The target is a MaoC-like domain-containing protein from Pseudomonadota. The site is made mostly of loops, with a few helical residues, and offers a mix of hydrophobic side chains, lysines and exposed backbone.

Target sequence: MPLVPVADLKSYIGKELGHSEWLTIDQNRINQFAECTGDHQFIHVDPEKAAKTPFGTTIAHGFLSLSLIPVLMEQIALAPEGLKMAVNYGLDSLRFIQPVKVNSRVRVSASVMDVTEKNPGQWLLKAKVTLEIEGQAKPAYIAESLSLYFV

The starting design is a 92-residue helical minibinder: SDNFINFNKKELLAYIKELQRRFKNFRKNVKEDPDFTRRSRREFRKLITKMQKRLKKLEKEVKKASESEVPKYIYKVQDAMYDFYYEWNKIQ

This is the structural model for those sequences.
């Protein structure tokens, strides 16, 4: 997680943060997410039935793919020096675009949309976060992610 | 970096043919599988018909296309499958 002086945070508005490393979403991960959430729809957990759909294979839950934001964004996220605490504050928007087929590699890329000091020492960073799918022109989703940093 | 499918014309046509086969099979499965409701069967049949027409049109266009135009059609096939995924989520 790259750290920058608090005074420099706003200078990153409009800038690209790069991309994370690739992460493979295998069937075991999908099955674990199904078990954890109770979402056992056949398109996620039944390779035989999924093969009979136009997808041709199982696909990850959309929310599984979303849940990867913290771990992937940690590699590229902008944060202030002197950080005491970070809160996953929420999302202003989320749009799922393409399914993530089993054994696809995904990564996040992001740009800084806004930086606001909500209160003294409390910085709200808004990022446009895109989950890329290796070999695909369109992403799995685009989100506007909100991080609240306490310094 | 771009990680697009790097199909040539022959490979793209083969992929469109495969998608057509998948939609034909899916129409049969929607009809026969008791896990689909009467409403979802009706909605999926409409969607499958729309997709089959769209893929047939794309196949004809790709057959006439030059190799330099192939990347444009790769995107159009991907857009068609994005639209299918969007409608799938609404029916489910």

All structures and binding outcomes here come from computation, and none has been measured.

Round 1 combines Arg22→Phe in the binder's first helix with Tyr82→Ile in its third, and the pair is predicted to be strongly deleterious. Beforehand, Arg22 hydrogen-bonds to the backbone of target Pro54 and Phe55, and Tyr82 rests against target Ile97. Phenylalanine cannot make those bonds, but the variant cannot be placed reliably on the target, so its contacts are unknown and neither replacement can be singled out. The start remains the working design.

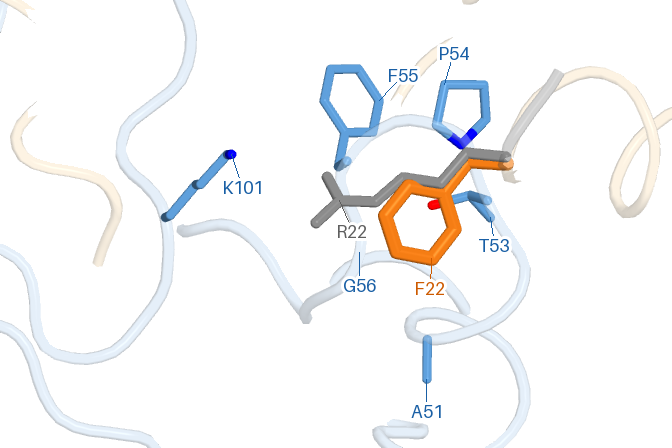
Arg22→Phe near target Pro54, Phe55 and Gly56, with the old side chain gray, the new one orange and target residues blue. Each close-up shows one of several predicted models, with close polar atoms joined by dashes; the discussion ignores those that don't recur across predictions.

Round 2 changes both ends of the binder with Asp2→Glu and Gln92→Met, and is computed to be favorable. Asp2 has no stable partner, while the longer glutamate just reaches target Glu134, Gly135 and Gln136. Met92 settles against target Gln41, which the glutamine only grazes. Elsewhere, binder Phe4 gains a backbone hydrogen bond with target Gly135, and binder Gln78 engages target Gln98 and Ala137. Either replacement could be responsible, and both are kept.

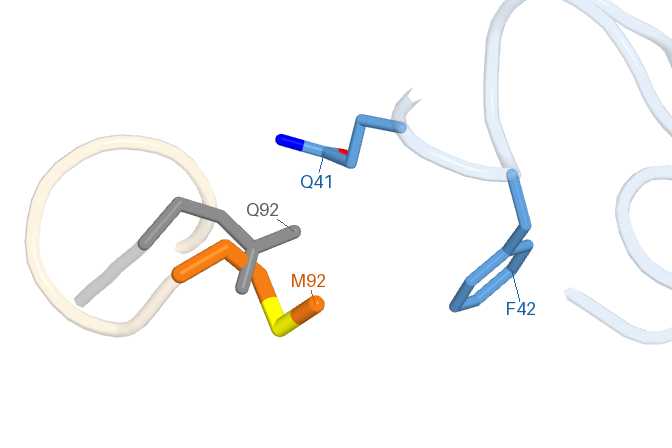
Gln92→Met beside target Gln41 and Phe42.

In round 3, Phe4→Ile with Asn29→Phe is predicted to be beneficial. Ile4, in the binder's N-terminal loop, keeps the backbone bond to target Gly135 and adds contact with Gln136, to which binder Glu2 now hydrogen-bonds. In helix 1, position 29 gives up a bond to the backbone of target Lys52 and lays a ring against target Phe42, Lys49 and Lys52. An aromatic neighbor and the aliphatic stems of lysines plausibly suit that ring, although its contribution is not isolated. Both replacements enter the working design.

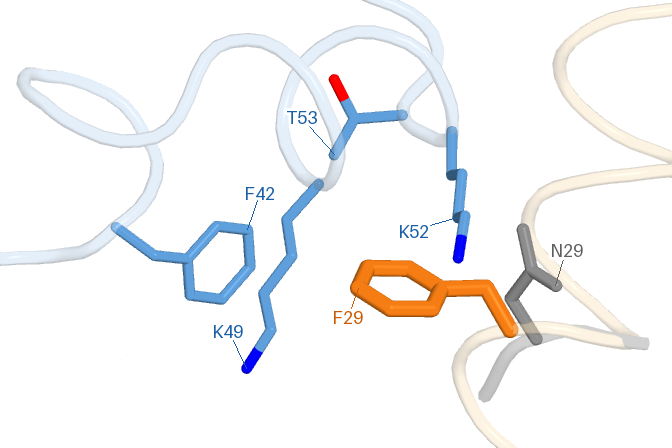
Asn29→Phe with target Phe42, Lys49, Lys52 and Thr53.

Round 4 makes one replacement, Tyr82→Ser, which is computed to be favorable. Where the tyrosine leans on target Ile97, serine hydrogen-bonds to that residue's backbone and to target Gln98. The likely explanation is that a short hydroxyl side chain fits these polar groups better than a bulky ring does. Binder Asn3 loses contact with target Gly135 along the way. Ser82 is carried forward.

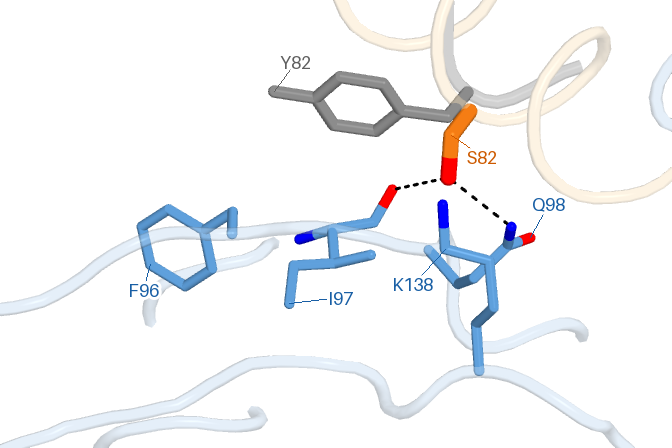
Tyr82→Ser alongside target Phe96, Ile97, Gln98 and Lys138.

Leu19→Ala, in round 5, is predicted to be neutral. This helix 1 leucine only brushes target Pro54, and alanine makes no lasting contact. Binder Met81 also loses touch with that proline, and binder Arg22 loses its hydrogen bond to it, suggesting some slack in these interactions. The working design keeps Leu19.

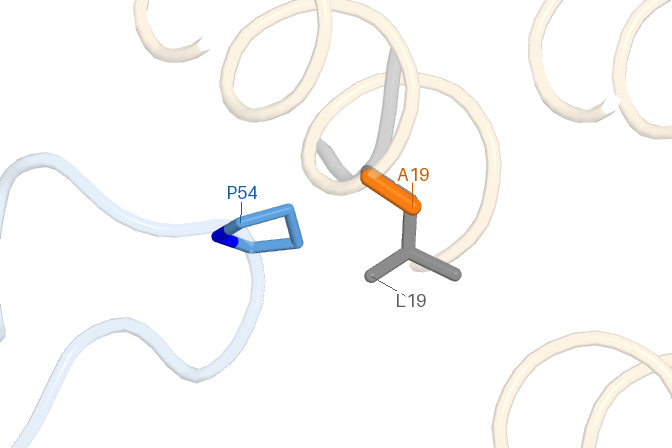
Leu19→Ala near target Pro54.

Round 6 pairs Ile5→Val with Tyr75→Glu, and the computed effect is neutral. Valine preserves the backbone bond to target Gly135, as expected of a main-chain interaction, and extends its packing to target Ala137. In helix 3, position 75 trades packing against target Lys138 for a salt bridge with it. Exposed salt bridges often yield little because water competes for both charges, which may apply here. Neither replacement is retained.

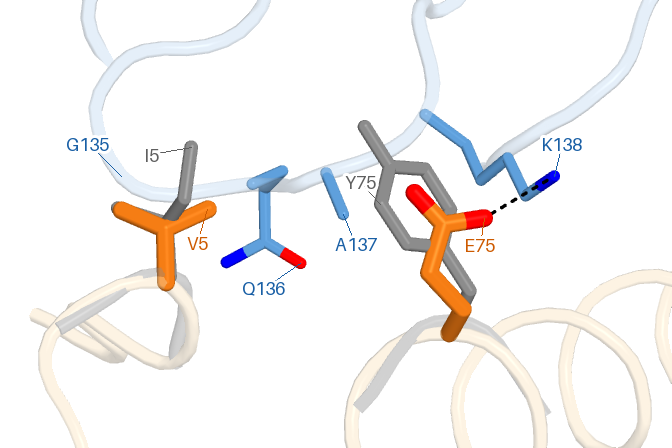
Ile5→Val and Tyr75→Glu with target Gly135, Gln136, Ala137 and Lys138.

For round 7, Asp33→Gly in the loop after helix 1 is predicted to be neutral. It removes a salt bridge to target Lys49, while binder Gln78 rearranges its hydrogen bonding to target Gln98. Binder Asp35 also pairs with that lysine, which may cushion the loss. Asp33 stays.

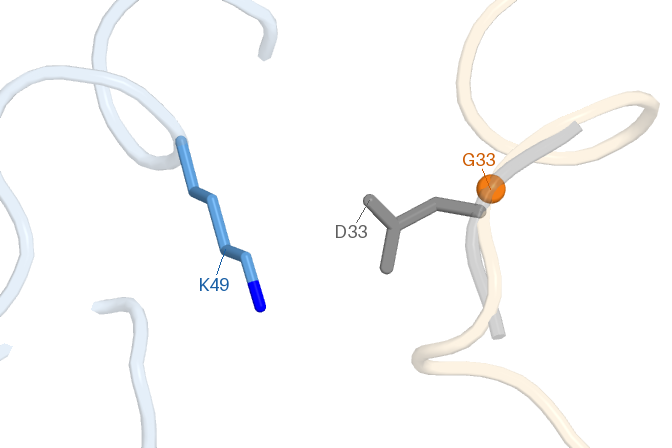
Asp33→Gly next to target Lys49.

Round 8 brings Leu19→Gln and Ser82→Asn, together computed to be unfavorable. Position 19 still only skims target Pro54. Asn82 touches target Gln98 but makes neither of serine's hydrogen bonds, and backbone bonds from binder Ile5 to target Gly135 and from binder Gln78 to target Gln98 disappear too. Position 82 is the likelier cause, which would mean polarity alone is insufficient there. The pair is dropped.

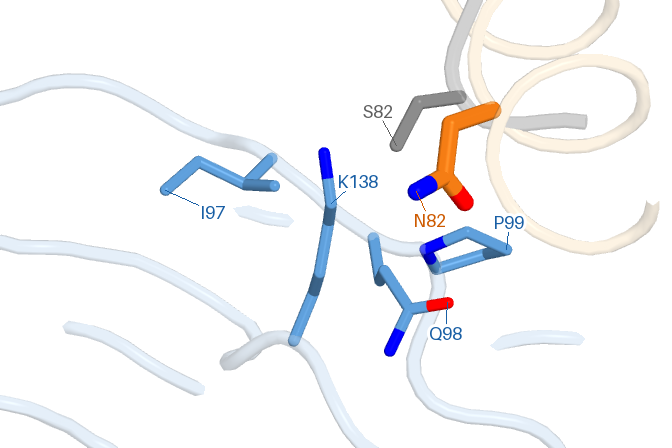
Ser82→Asn with target Ile97, Gln98, Pro99 and Lys138.

In round 9, the prediction for Lys56→Asp plus Gln78→Glu is neutral. Position 56, in helix 2, has no stable target contact with either residue. In helix 3, Glu78 has nearly the shape of glutamine and preserves the packing along target Gln136, Ala137 and Lys138, as well as the bonds to the backbone of the latter two. The working design is unchanged.

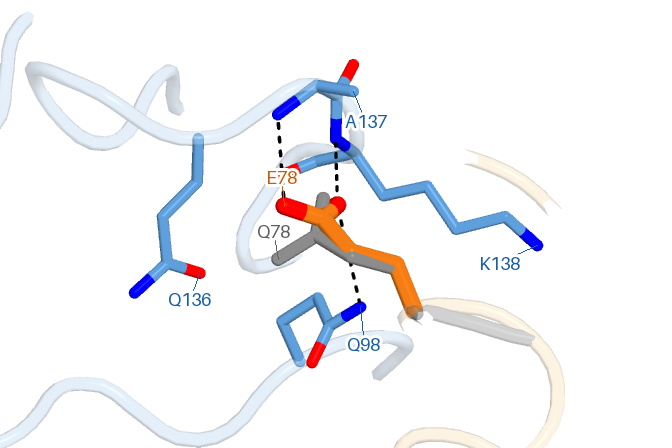
Gln78→Glu among target Gln98, Gln136, Ala137 and Lys138.

Round 10, Phe23→Asp with Gln78→Tyr, is predicted to be deleterious. Phe23 in helix 1 covers target Pro54, a contact that aspartate loses. Tyr78 still lies along target Gln136 to Lys138, but its hydrogen bonds shift, and binder Glu2 and Ile4 lose their backbone bonds to target Gln136 and Gly135, respectively. Lost hydrophobic cover, crowding of the binder's N-terminal loop, or both could explain the result. Neither replacement goes forward.

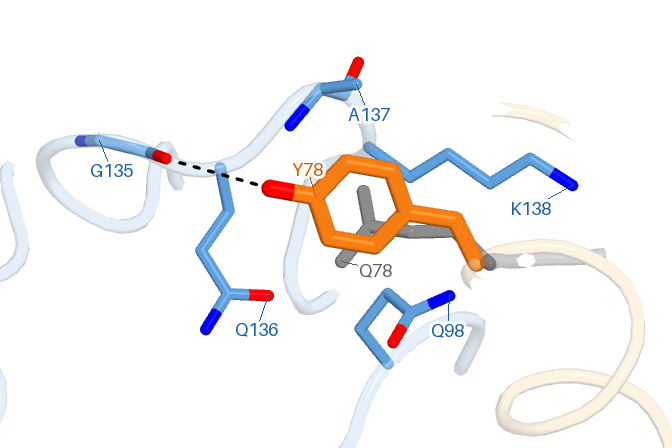
Gln78→Tyr with target Gln98 and the loop from Gly135 to Lys138.

Lys56→Glu alone, in round 11, is computed to be neutral. Neither side chain holds on to the target, so reversing this charge apparently matters little to the interface. Lys56 remains.

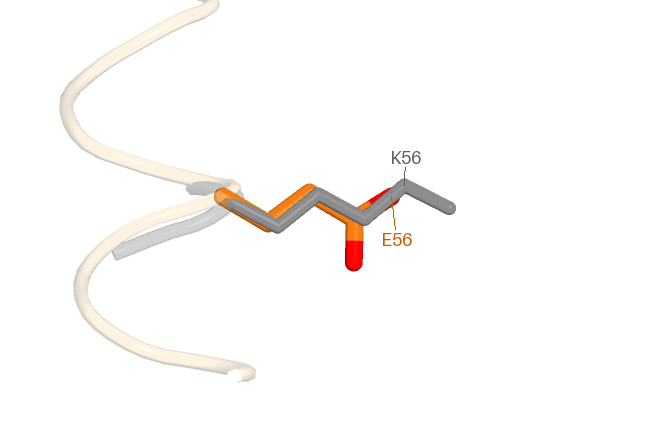
Lys56→Glu, with no target residue near enough to be drawn.

Round 12 tries Glu2→Asp and Ser82→Met, a combination computed to be unfavorable. In the working design, Glu2 by now forms a salt bridge with target Lys101, whereas the shorter aspartate keeps only the backbone bond to target Gln136. Met82 exchanges serine's hydrogen bonds for packing against target Ile97, Gln98 and Lys138, and nearby binder Gln78 loses contacts with the latter two. This fits a preference for serine at 82, though the lost salt bridge may share the blame. Both replacements are discarded.

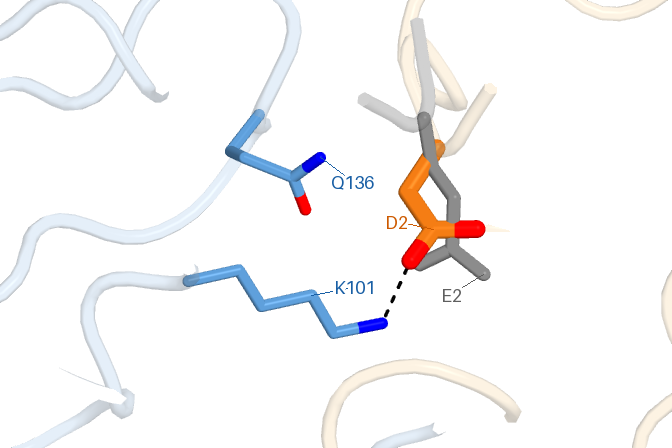
Glu2→Asp near target Lys101 and Gln136.

In round 13, Tyr85→Phe in helix 3 is predicted to be neutral. Both rings sit against target Phe55, Ile97, Gln98 and Pro99, so the ring seems to matter more than the hydroxyl. Binder Trp88 loses a hydrogen bond to target Gln41 at no evident cost. The working design retains tyrosine.

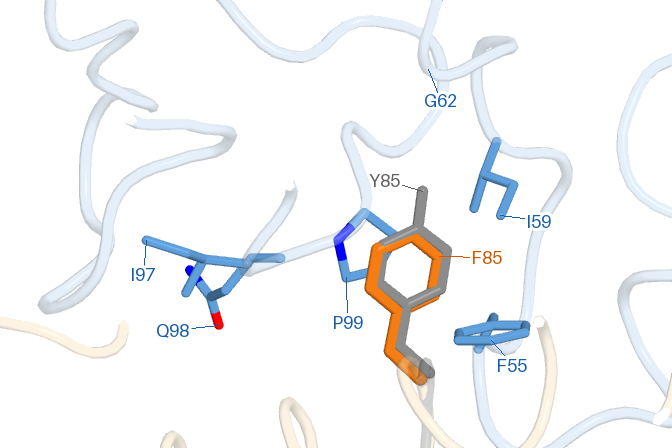
Tyr85→Phe with target Phe55, Ile97, Gln98 and Pro99.

Round 14 introduces Phe26→Ile in helix 1, and this is predicted to be deleterious. Both residues touch target Thr53 and Pro54, so the contacts do not explain the difference. Possibly a flat ring covers the proline better than a branched side chain can. Phe26 stays.

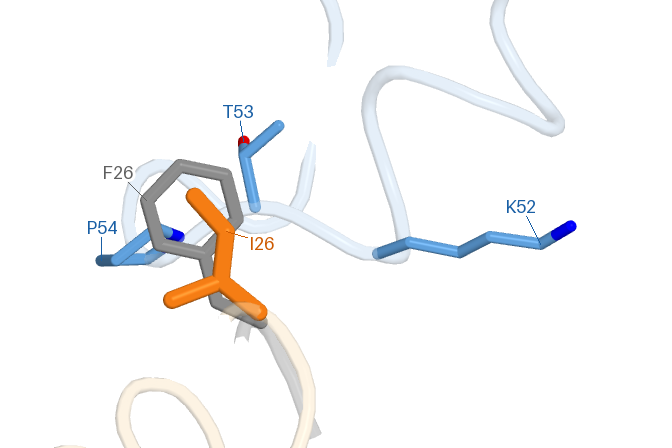
Phe26→Ile beside target Lys52, Thr53 and Pro54.

Round 15 combines Ile4→Leu and Arg22→Leu, with a neutral computed outcome. Leu4 keeps the backbone bond to target Gly135 but no longer rests on Gln136. Leu22 still touches target Pro54, while giving up arginine's hydrogen bonds and its contact with target Gly56. It also removes a positive charge near target Lys101, which may offset those losses. Arginine's bonds therefore look dispensable, and their loss alone is unlikely to explain round 1. Neither replacement is adopted.

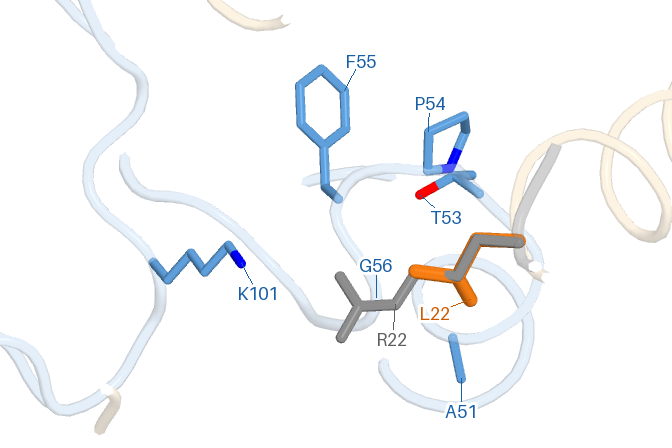
Arg22→Leu with target Pro54, Phe55, Gly56 and Lys101.

The best design overall is the one from round 4, carrying Asp2→Glu, Phe4→Ile, Asn29→Phe, Tyr82→Ser and Gln92→Met. It is computed to be far more favorable than the start, and its interface is predicted with confidence.

Final sequence: SENIINFNKKELLAYIKELQRRFKNFRKFVKEDPDFTRRSRREFRKLITKMQKRLKKLEKEVKKASESEVPKYIYKVQDAMSDFYYEWNKIM

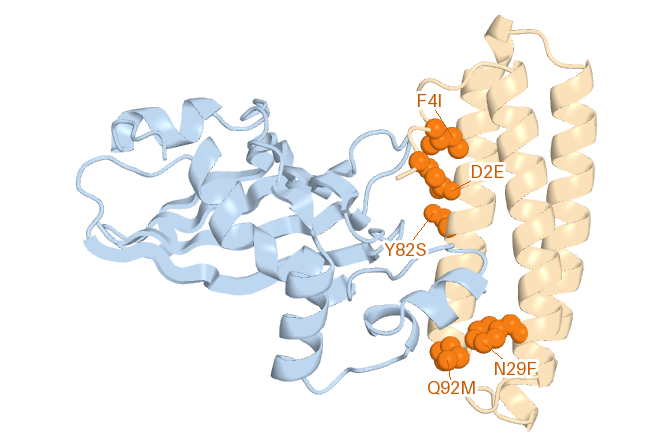
The whole final complex, with the target pale blue, the binder pale orange and the side chains that differ from the start as orange spheres.

For this target, the predictions favor aromatic cover over the patch formed by its Phe42, Thr53, Pro54 and Phe55, supplied by binder Phe23, Phe26, Phe29, Phe84, Tyr85 and Trp88. Among these, only two positions are tested alone: 26 prefers phenylalanine to isoleucine, and 85 accepts tyrosine or phenylalanine. Binder Met92 borders the patch at target Gln41 and Phe42.

Across the rest of the site, the predictions favor well-fitted hydrogen bonds. That means serine at binder position 82 facing target Ile97 and Gln98, glutamine or glutamate at binder 78, and aliphatic residues at binder 4 and 5 whose backbone pairs with target Gly135. Glutamate at binder 2 is long enough to reach target Lys101.

The predictions argue against larger residues at binder 82 and, on evidence from paired replacements only, against Asp23 with Tyr78 and especially Phe22 with Ile82. They show little to gain from changing the charge at binder 56, trimming binder Leu19, or adding or removing the salt bridges at binder 75 and 33.